One tyrosine stands out in the patch where this binder sits. It is the only aromatic residue there, and leucines, valines and a scattering of acids surround it. The target is a putative adenylate kinase from Archaea, and the chain shown may be one domain of it. Adenylate kinases interconvert adenine nucleotides.

Target sequence: MRVAVTGTPGTGKTTATALLAEREGFDHQVVHLNDLVREYDLVESTDAERDSLVVDLDAVRAHLATAYDDDADLLVESHLAHLLPTDRVVVLRAHPVTVRERLVDRGESEASATENAASAEPPPALARKARENAESEALDVILSAAVDRHGADAVHEVDTTDRDPTAVADAIAAVVAGERDPAVGVVEFSDYLVGEGAPGFAPMESGPDADGGGDGG

The tyrosine is Y192. Near it lie the target's greasy L139, L143, V184, L193 and V194, and the negatively charged E132, E135, D148, D153 and E188.

The binder is a 63-residue minibinder.

Starting design: SEIDRIIEFVERFVRDRYDIDDDVELTVSSEVEENGRFELYVFTVSGKEKPFHKEFPLFRPKR

Backbone model:
């Protein structure tokens, strides 16, 4: 049986699935797709404009078919894992503010903890990536893609807002064990969509200088 | 209304993400479908001067 663990960057996929990989008695092999992509160079191209890698999903599918038996029990973790053929899909969810904050904190730690520890503001590129992921989470981008590919009966939303990674790992394990029913539409982020999270909202910028050309609200 | 504010969010998101100038006309519409588990709102963004068509399914708990 194969289970995908997906979600917007910042929802805690890697941490929760790494805990499962260390758990005695967990019988699925955990595959962190980003590690696989880097190790075997499963990249289609580089997006220089966005400073990102474009994953070659056909190469990923071919590699998994070579590396693992068809009946192997796998837990595949990635923000792209919902695009793979699996029996169940876990979609981790988090409030868009939480996503943005987690990504900023992670990026600051990775960039330079010793030199930039006193800085209150993230670099502009990091802030933009965090905002874009928060927007994507608010608009159900990954959830809707998972439902479109697998159907609602195979999709399991798990809210990670204000939950410890151990509790998230337990929820994923319950899905793998068939102890949790499919769940779609169990979270919503309407407060973000209609409020401070709106694109172009910049509470710490000079408010009148925001581009008012579209000013719907 | 809440739906009108979400329409505004979707329009601004699309203009920002796809680099569409404010003077380019876009239409945003919404439709709702219900089933036994959730409500599905589909927000559709369309443009005529620049051919553009994107759909944003939004899943909400049943009320």

Two parts of it do most of the work. On helix 1, the binder's F9 packs against E135, L139, Y192 and L193, with F13 beside it on E135 and L139. On strand 3, L58 covers L139, D140 and L193, F59 reaches L143, S144, V147 and V184, and R60 forms a salt bridge with E188.

Structures and outcomes alike are computed, not measured: each change in binding reflects how a structure prediction model rates that variant's interface. Every trial starts from the parent, the best design so far, and a substitution is kept only if the prediction improves. Try guessing before reading each answer.

Trial 1: What happens when helix 1 of the binder takes R5Q and F9I together?
Prediction: the modelled interaction gets much weaker, so the parent stays. Q5 still packs on the target's V194, as R5 does. I9 keeps L193 but loses E135, L139 and Y192. R12 gains a salt bridge with E135, which does not rescue the design. The smaller, non-aromatic side chain at position 9 may be the problem, though the pair is not separated.

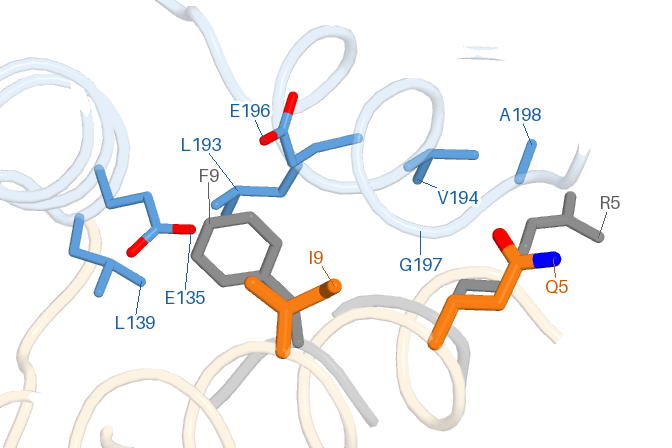
F9I and R5Q near target residues E135, L139, L193 and V194, with the old side chains gray, the new ones orange and the target blue. Dashes in these pictures mark polar contacts in a single prediction; the text follows the consensus of the predictions, so the two can differ.

Trial 2: How does the binder fare with R12L on helix 1 and L58E on strand 3?
Prediction: the pair is strongly damaging, and the parent stays. R12 only grazes the target's G216 and G217, while L58 packs on L139, D140 and L193. With both substitutions, the model no longer places the binder reliably, so new contacts cannot be read. A negative charge set among leucines and beside D140 is a likely cause, but R12L is not cleared.

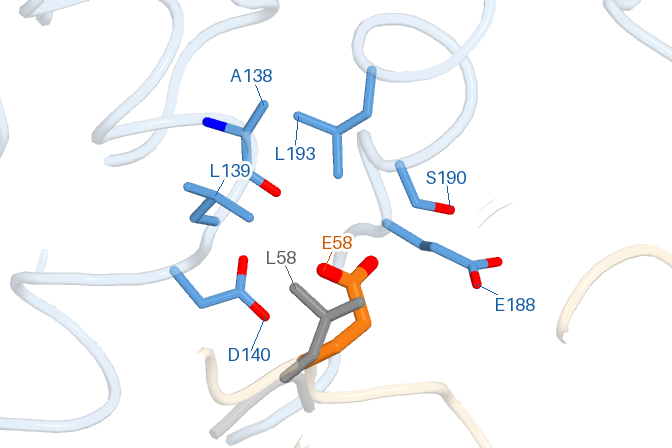
L58E and the surrounding target residues, including L139, D140 and L193.

Trial 3: What do R17H, late in helix 1, and D22N, in the loop after it, do together?
Prediction: computed binding goes up, and both substitutions join the parent. R17 bonds to the backbone of the target's E132, packs on that residue and forms a salt bridge with E135. H17 gives all this up and merely comes near R50. Position 22 has no steady contact before or after, while the binder's E2 now packs on V194. These contacts do not explain the gain.

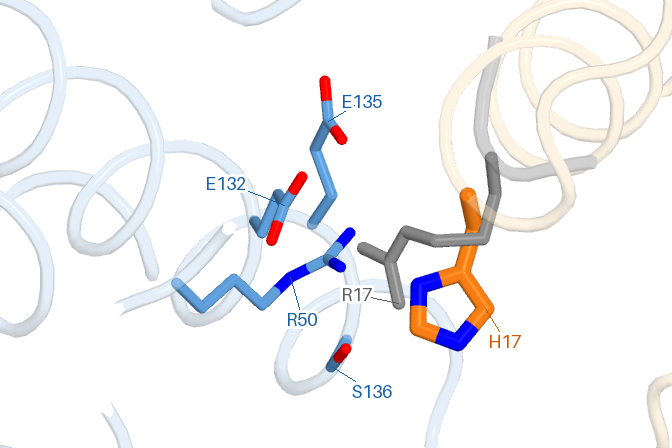
R17H with target residues R50, E132, E135 and S136.

Trial 4: Can the binder accept F9L on the helix along with L58N on the strand?
Prediction: no, predicted binding is greatly reduced and the parent is kept. In the parent, F9 touches E135, L139, Y192, L193, A198 and P199, and L58 packs on L139 and D140. The variant has no dependable placement. Both substitutions trim greasy bulk, and N58 adds polarity, which probably suits this leucine-rich surface poorly.

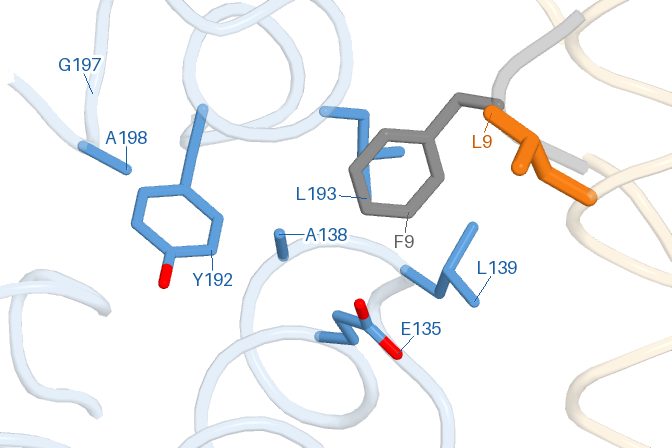
F9L facing target residues E135, L139, Y192 and L193.

Trial 5: What if the binder's F13 becomes tyrosine (F13Y) while L58 becomes phenylalanine (L58F)?
Prediction: the modelled interaction is far weaker, and the parent does not change. Y13 holds the same neighbors as F13, E135 and L139. F58 packs on L193 instead of L139 and D140, and the binder's R60 loses a hydrogen bond to S190. The larger ring at 58 may fit less well, since that is where the packing shifts.

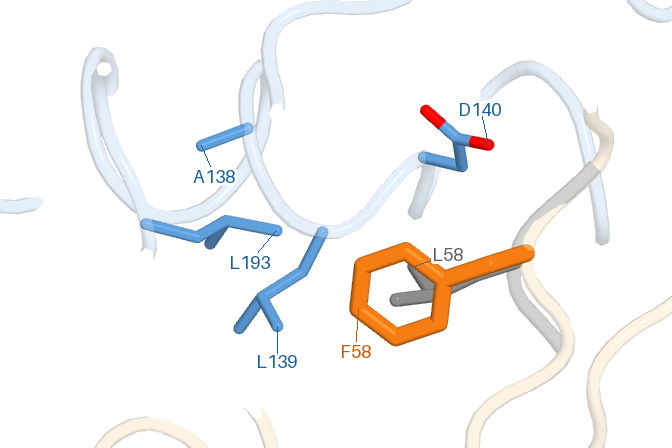
L58F beside target residues L139, D140 and L193.

Trial 6: How well does helix 1 tolerate F9L combined with R12M?
Prediction: badly, with a large drop in computed binding, so neither is carried forward. F9 has its broad contact with E135, L139, Y192, L193, A198 and P199, and R12 packs on P199. Once both change, the binder's position becomes uncertain. Losing an aromatic ring and a positive charge together may cost too much, but the share of each is unknown.

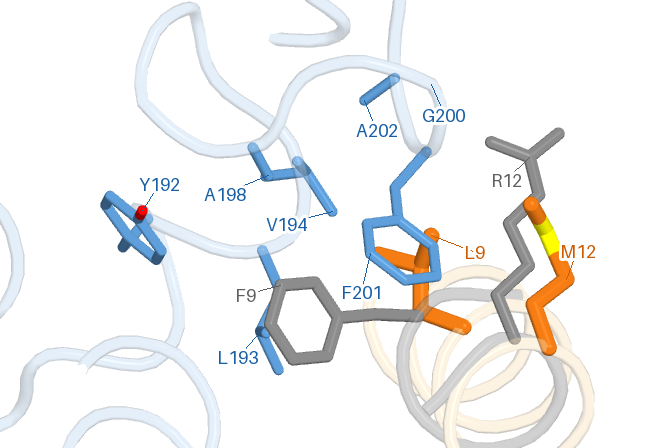
F9L and R12M near target residues Y192, L193, V194 and A198.

Trial 7: What follows from R5I on the helix and F56I at the start of strand 3?
Prediction: binding is essentially unchanged, and the parent stays. I5 still packs on the target's V194 but loses R5's hydrogen bond to that residue's backbone. I56 packs on L139, which F56 only skims. Elsewhere, the binder's I6 reaches V194, and R12 gains a salt bridge with E135 and a hydrogen bond to the backbone of G197. Gains and loss may simply offset.

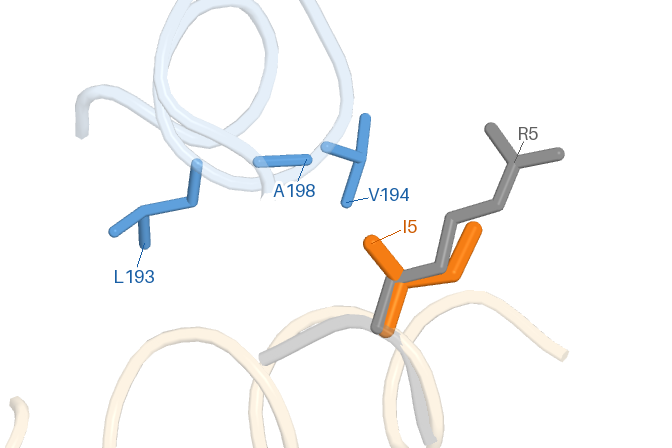
R5I with target residues L193, V194 and A198.

Trial 8: Is it useful to lengthen an acid with D16E on the helix and swap a loop proline with P61H?
Prediction: the modelled interaction gets weaker, and the parent remains. E16 keeps D16's salt bridge with R131 and still sits near the like-charged E135. P61 packs on G185 and E188, whereas H61 has only a backbone-to-backbone hydrogen bond with G185. R60 now packs on E188. The lost proline packing may matter, though D16E could contribute.

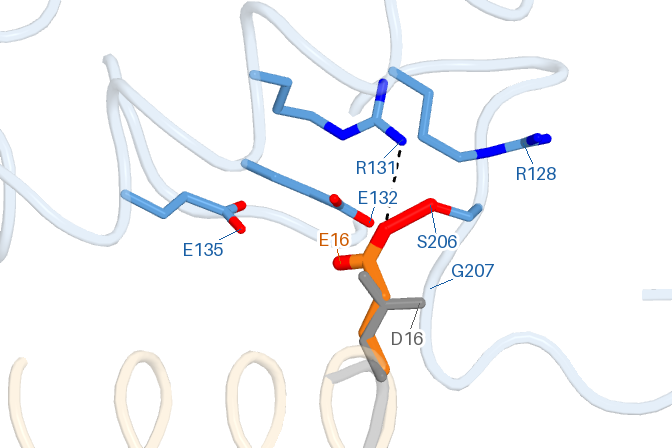
D16E among target residues R128, R131, E132 and E135.

Trial 9: Do bigger rings help, with F9W on the helix and L58F on the strand?
Prediction: they are heavily damaging as a pair, so the parent is retained. F9 already fills a site formed by E135, L139, Y192, L193, A198 and P199, and L58 packs on L139 and D140. The variant's placement is unreliable. Excess size is a reasonable suspicion, since both side chains grow.

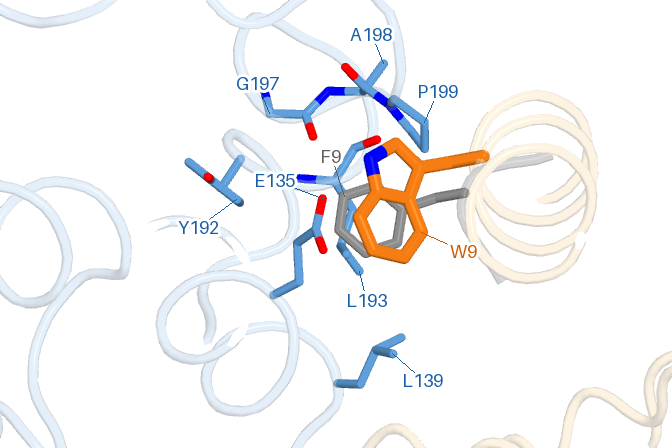
F9W near target residues E135, L139, Y192 and L193.

Trial 10: What do F38Y, in a loop, and P57K, on strand 3, bring?
Prediction: predicted binding is improved, and both enter the parent. Y38 keeps F38's packing on V184 but drops A152. K57 trades P57's packing on S144 for a salt bridge with D148. Opposite charges meeting at D148 plausibly help, although the two substitutions are never tested apart.

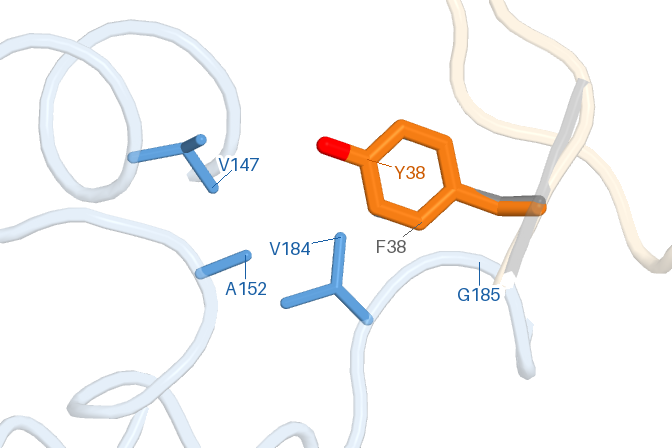
F38Y with target residues V147, A152, V184 and G185.

Trial 11: Does it matter if D16 loses its charge (D16N) and F59 gains a hydroxyl (F59Y)?
Prediction: hardly, as computed binding holds level and the parent stays. D16 sits near the like-charged E132 and E135, and N16 has no steady contact. Y59 repeats everything F59 does: a hydrogen bond from its backbone to D140, and packing on L143, S144, V147 and V184. R5 also gains a hydrogen bond to V194's backbone. Keeping the ring probably preserves the packing.

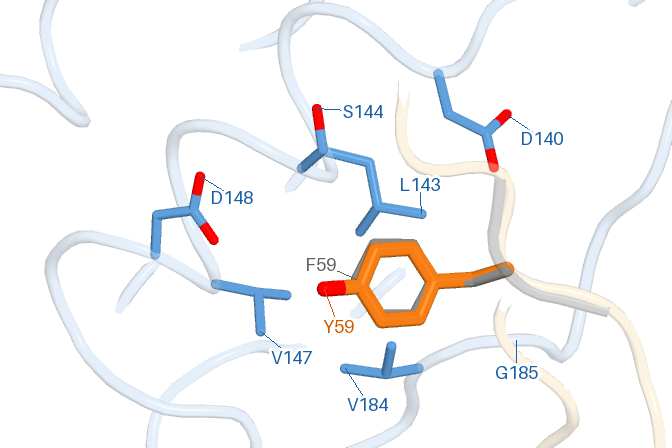
F59Y surrounded by target residues D140, L143, S144, V147 and V184.

Trial 12: What if F59Y comes with E8A on the helix instead?
Prediction: the pair is tolerated, with no real change, and the parent stands. E8 has no steady contact, and A8 only brushes G197. Y59 again matches F59 contact for contact. F9 loses its touch on G197, while D16 is no longer close to E135. These small shifts seem to have little net effect.

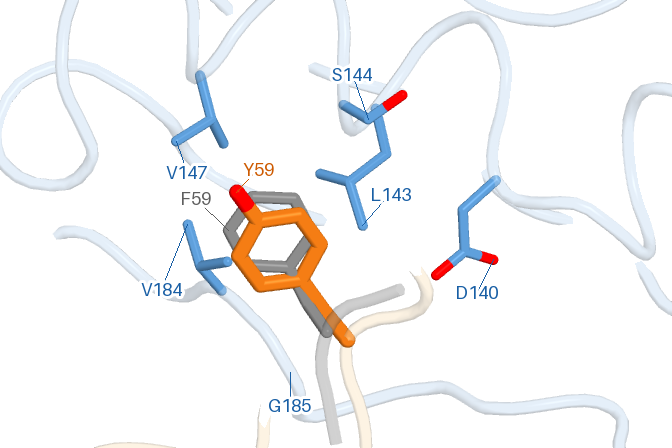
F59Y with target residues D140, L143, V147 and V184.

Trial 13: How does the binder respond to F13Y on the helix and F56L on the strand?
Prediction: binding is about the same, so the parent is kept. Y13 still packs on E135 and L139 and adds a hydrogen bond to S136. L56 packs on L139, as F56 does. R5 gains a hydrogen bond to V194's backbone, and L58 reaches L193. The added contacts bring no predicted benefit, and nothing in them shows why.

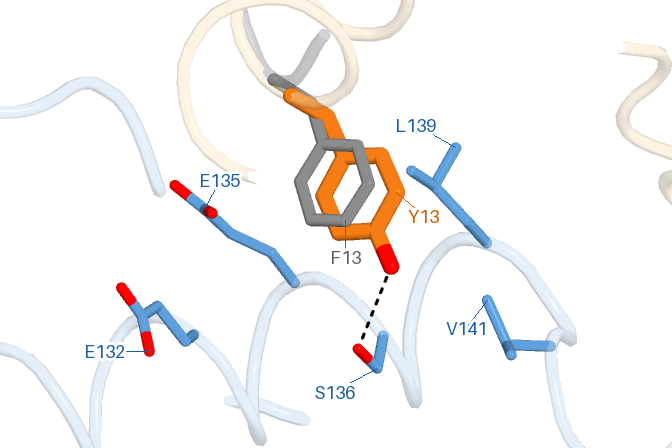
F13Y near target residues E132, E135, S136 and L139.

Trial 14: And F13Y with L40I, a strand 2 position away from the target?
Prediction: the modelled interaction is neither stronger nor weaker, and the parent stays. Y13 packs on E135 and L139 just as F13 does, this time without the bond to S136. Position 40 has no steady contact with either side chain, and F9 loses G197. Isoleucine and leucine are similar in size and greasiness, so a small effect is unsurprising.

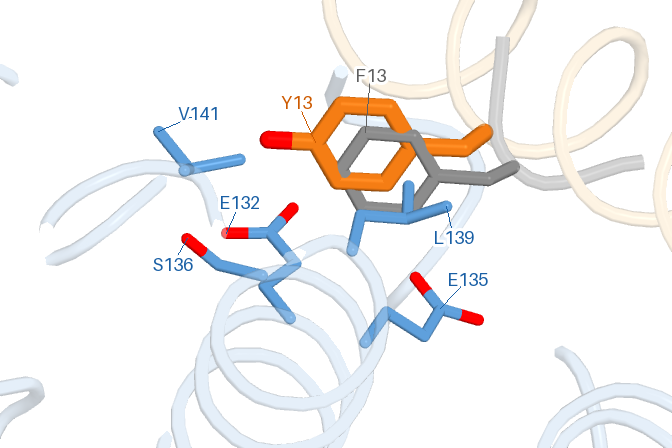
F13Y with target residues E132, E135, S136 and L139.

Trial 15: What happens when two positive residues on strand 3 turn neutral, through K57Y and R60N?
Prediction: computed binding goes down steeply, and the parent stays. K57's salt bridge with D148 disappears, and Y57 only skims L139, D140 and S144. R60's salt bridge with E188 gives way to a hydrogen bond from N60 to G185's backbone. Losing both charge pairs is the likely reason, with the split between them unknown.

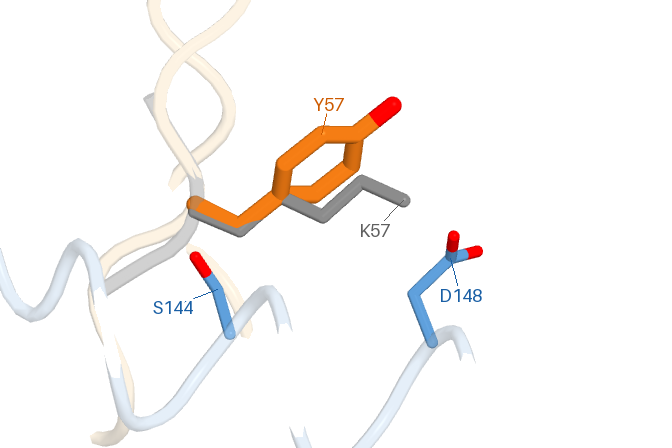
K57Y beside target residues S144 and D148.

Trial 16: Can both phenylalanines become tyrosines, F13Y on the helix and F59Y on the strand?
Prediction: yes, they are tolerated, but without gain, so the parent remains. Y13 keeps E135 and L139. Y59 keeps its backbone bond to D140 and its packing on L143, S144, V147 and V184. R60 additionally packs on E188. Both rings survive the swap, which may be why little changes.

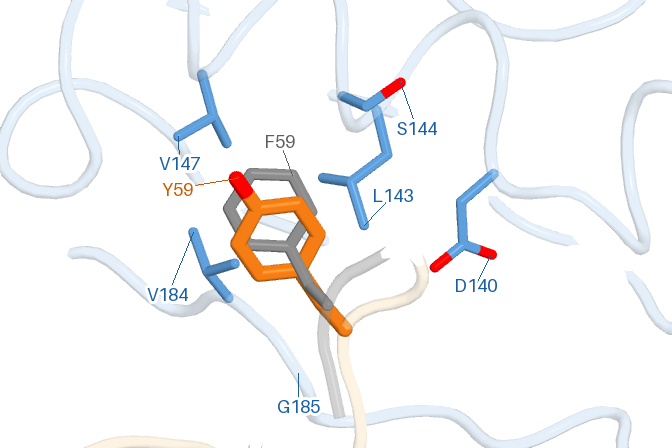
F59Y with target residues D140, L143, S144 and V147.

Trial 17: What do two loop substitutions away from the target, D21S and G36P, do?
Prediction: binding is unaltered, and the parent stays. Neither position has a steady contact before or after. R5 gains a hydrogen bond to V194's backbone, with no visible benefit. Distance from the target probably explains the quiet result.

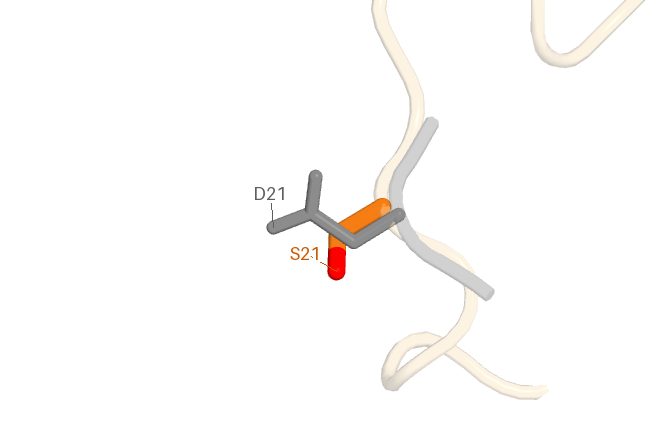
D21S, with no target residue close enough to be drawn.

Trial 18: What of F13Y with E25P, in a loop that does not touch the target?
Prediction: no meaningful change, and the parent is kept. Y13 again packs on E135 and L139, position 25 remains without steady contact, and R60 gains packing on E188. The similar shape of the two rings likely accounts for the tolerance at 13.

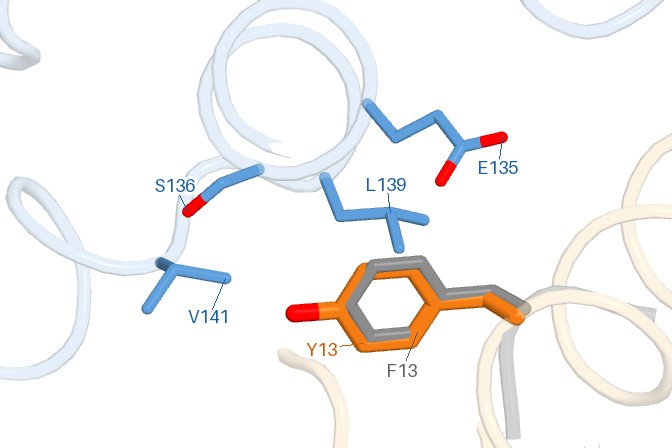
F13Y near target residues E135, S136, L139 and V141.

The best design therefore carries R17H, D22N, F38Y and P57K, and its predicted binding is far better than that of the starting design.

Final design: SEIDRIIEFVERFVRDHYDIDNDVELTVSSEVEENGRYELYVFTVSGKEKPFHKEFKLFRPKR

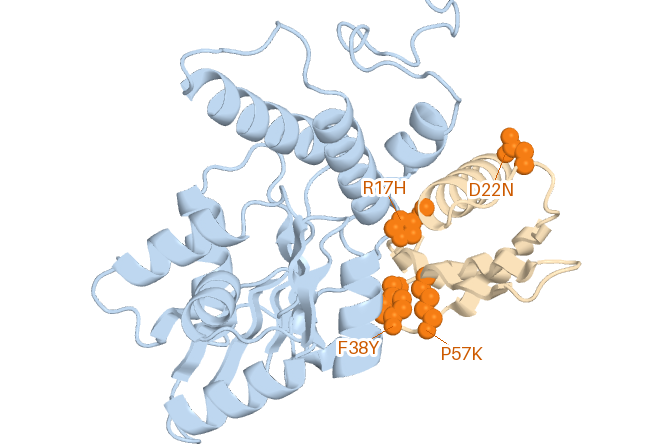
The whole modelled complex, target pale blue and binder pale orange, with the side chains that differ from the start as orange spheres.

What does this target want from a binder? The predictions favor a greasy core flanked by positive charge. At position 9, phenylalanine spans E135, L139, Y192 and L193. Isoleucine, leucine and tryptophan all appear in strongly weakened variants, always with a partner substitution. Position 58 favors leucine against L139: glutamate, asparagine and phenylalanine all coincide with large losses, again never alone. Positions 13 and 59 want an aromatic ring, and tyrosine serves about as well as phenylalanine at both. F13Y's one bad result comes alongside L58F. Position 56 accepts phenylalanine, isoleucine or leucine.

Around that core, the acids call for positive partners: K57 for D148, R60 for E188 and R37, which is never varied, for D153. Avoid neutralizing 57 and 60 together. It also seems prudent to keep R12, which packs on P199 and bonds to G197's backbone, and P61, which packs on G185 and E188, though their losses are never isolated. Charge is not a universal remedy, since giving up R17's salt bridge accompanies a predicted gain that the contacts leave unexplained. Extra hydrogen bonds, such as those from R5 to V194's backbone, do not reliably improve the prediction either.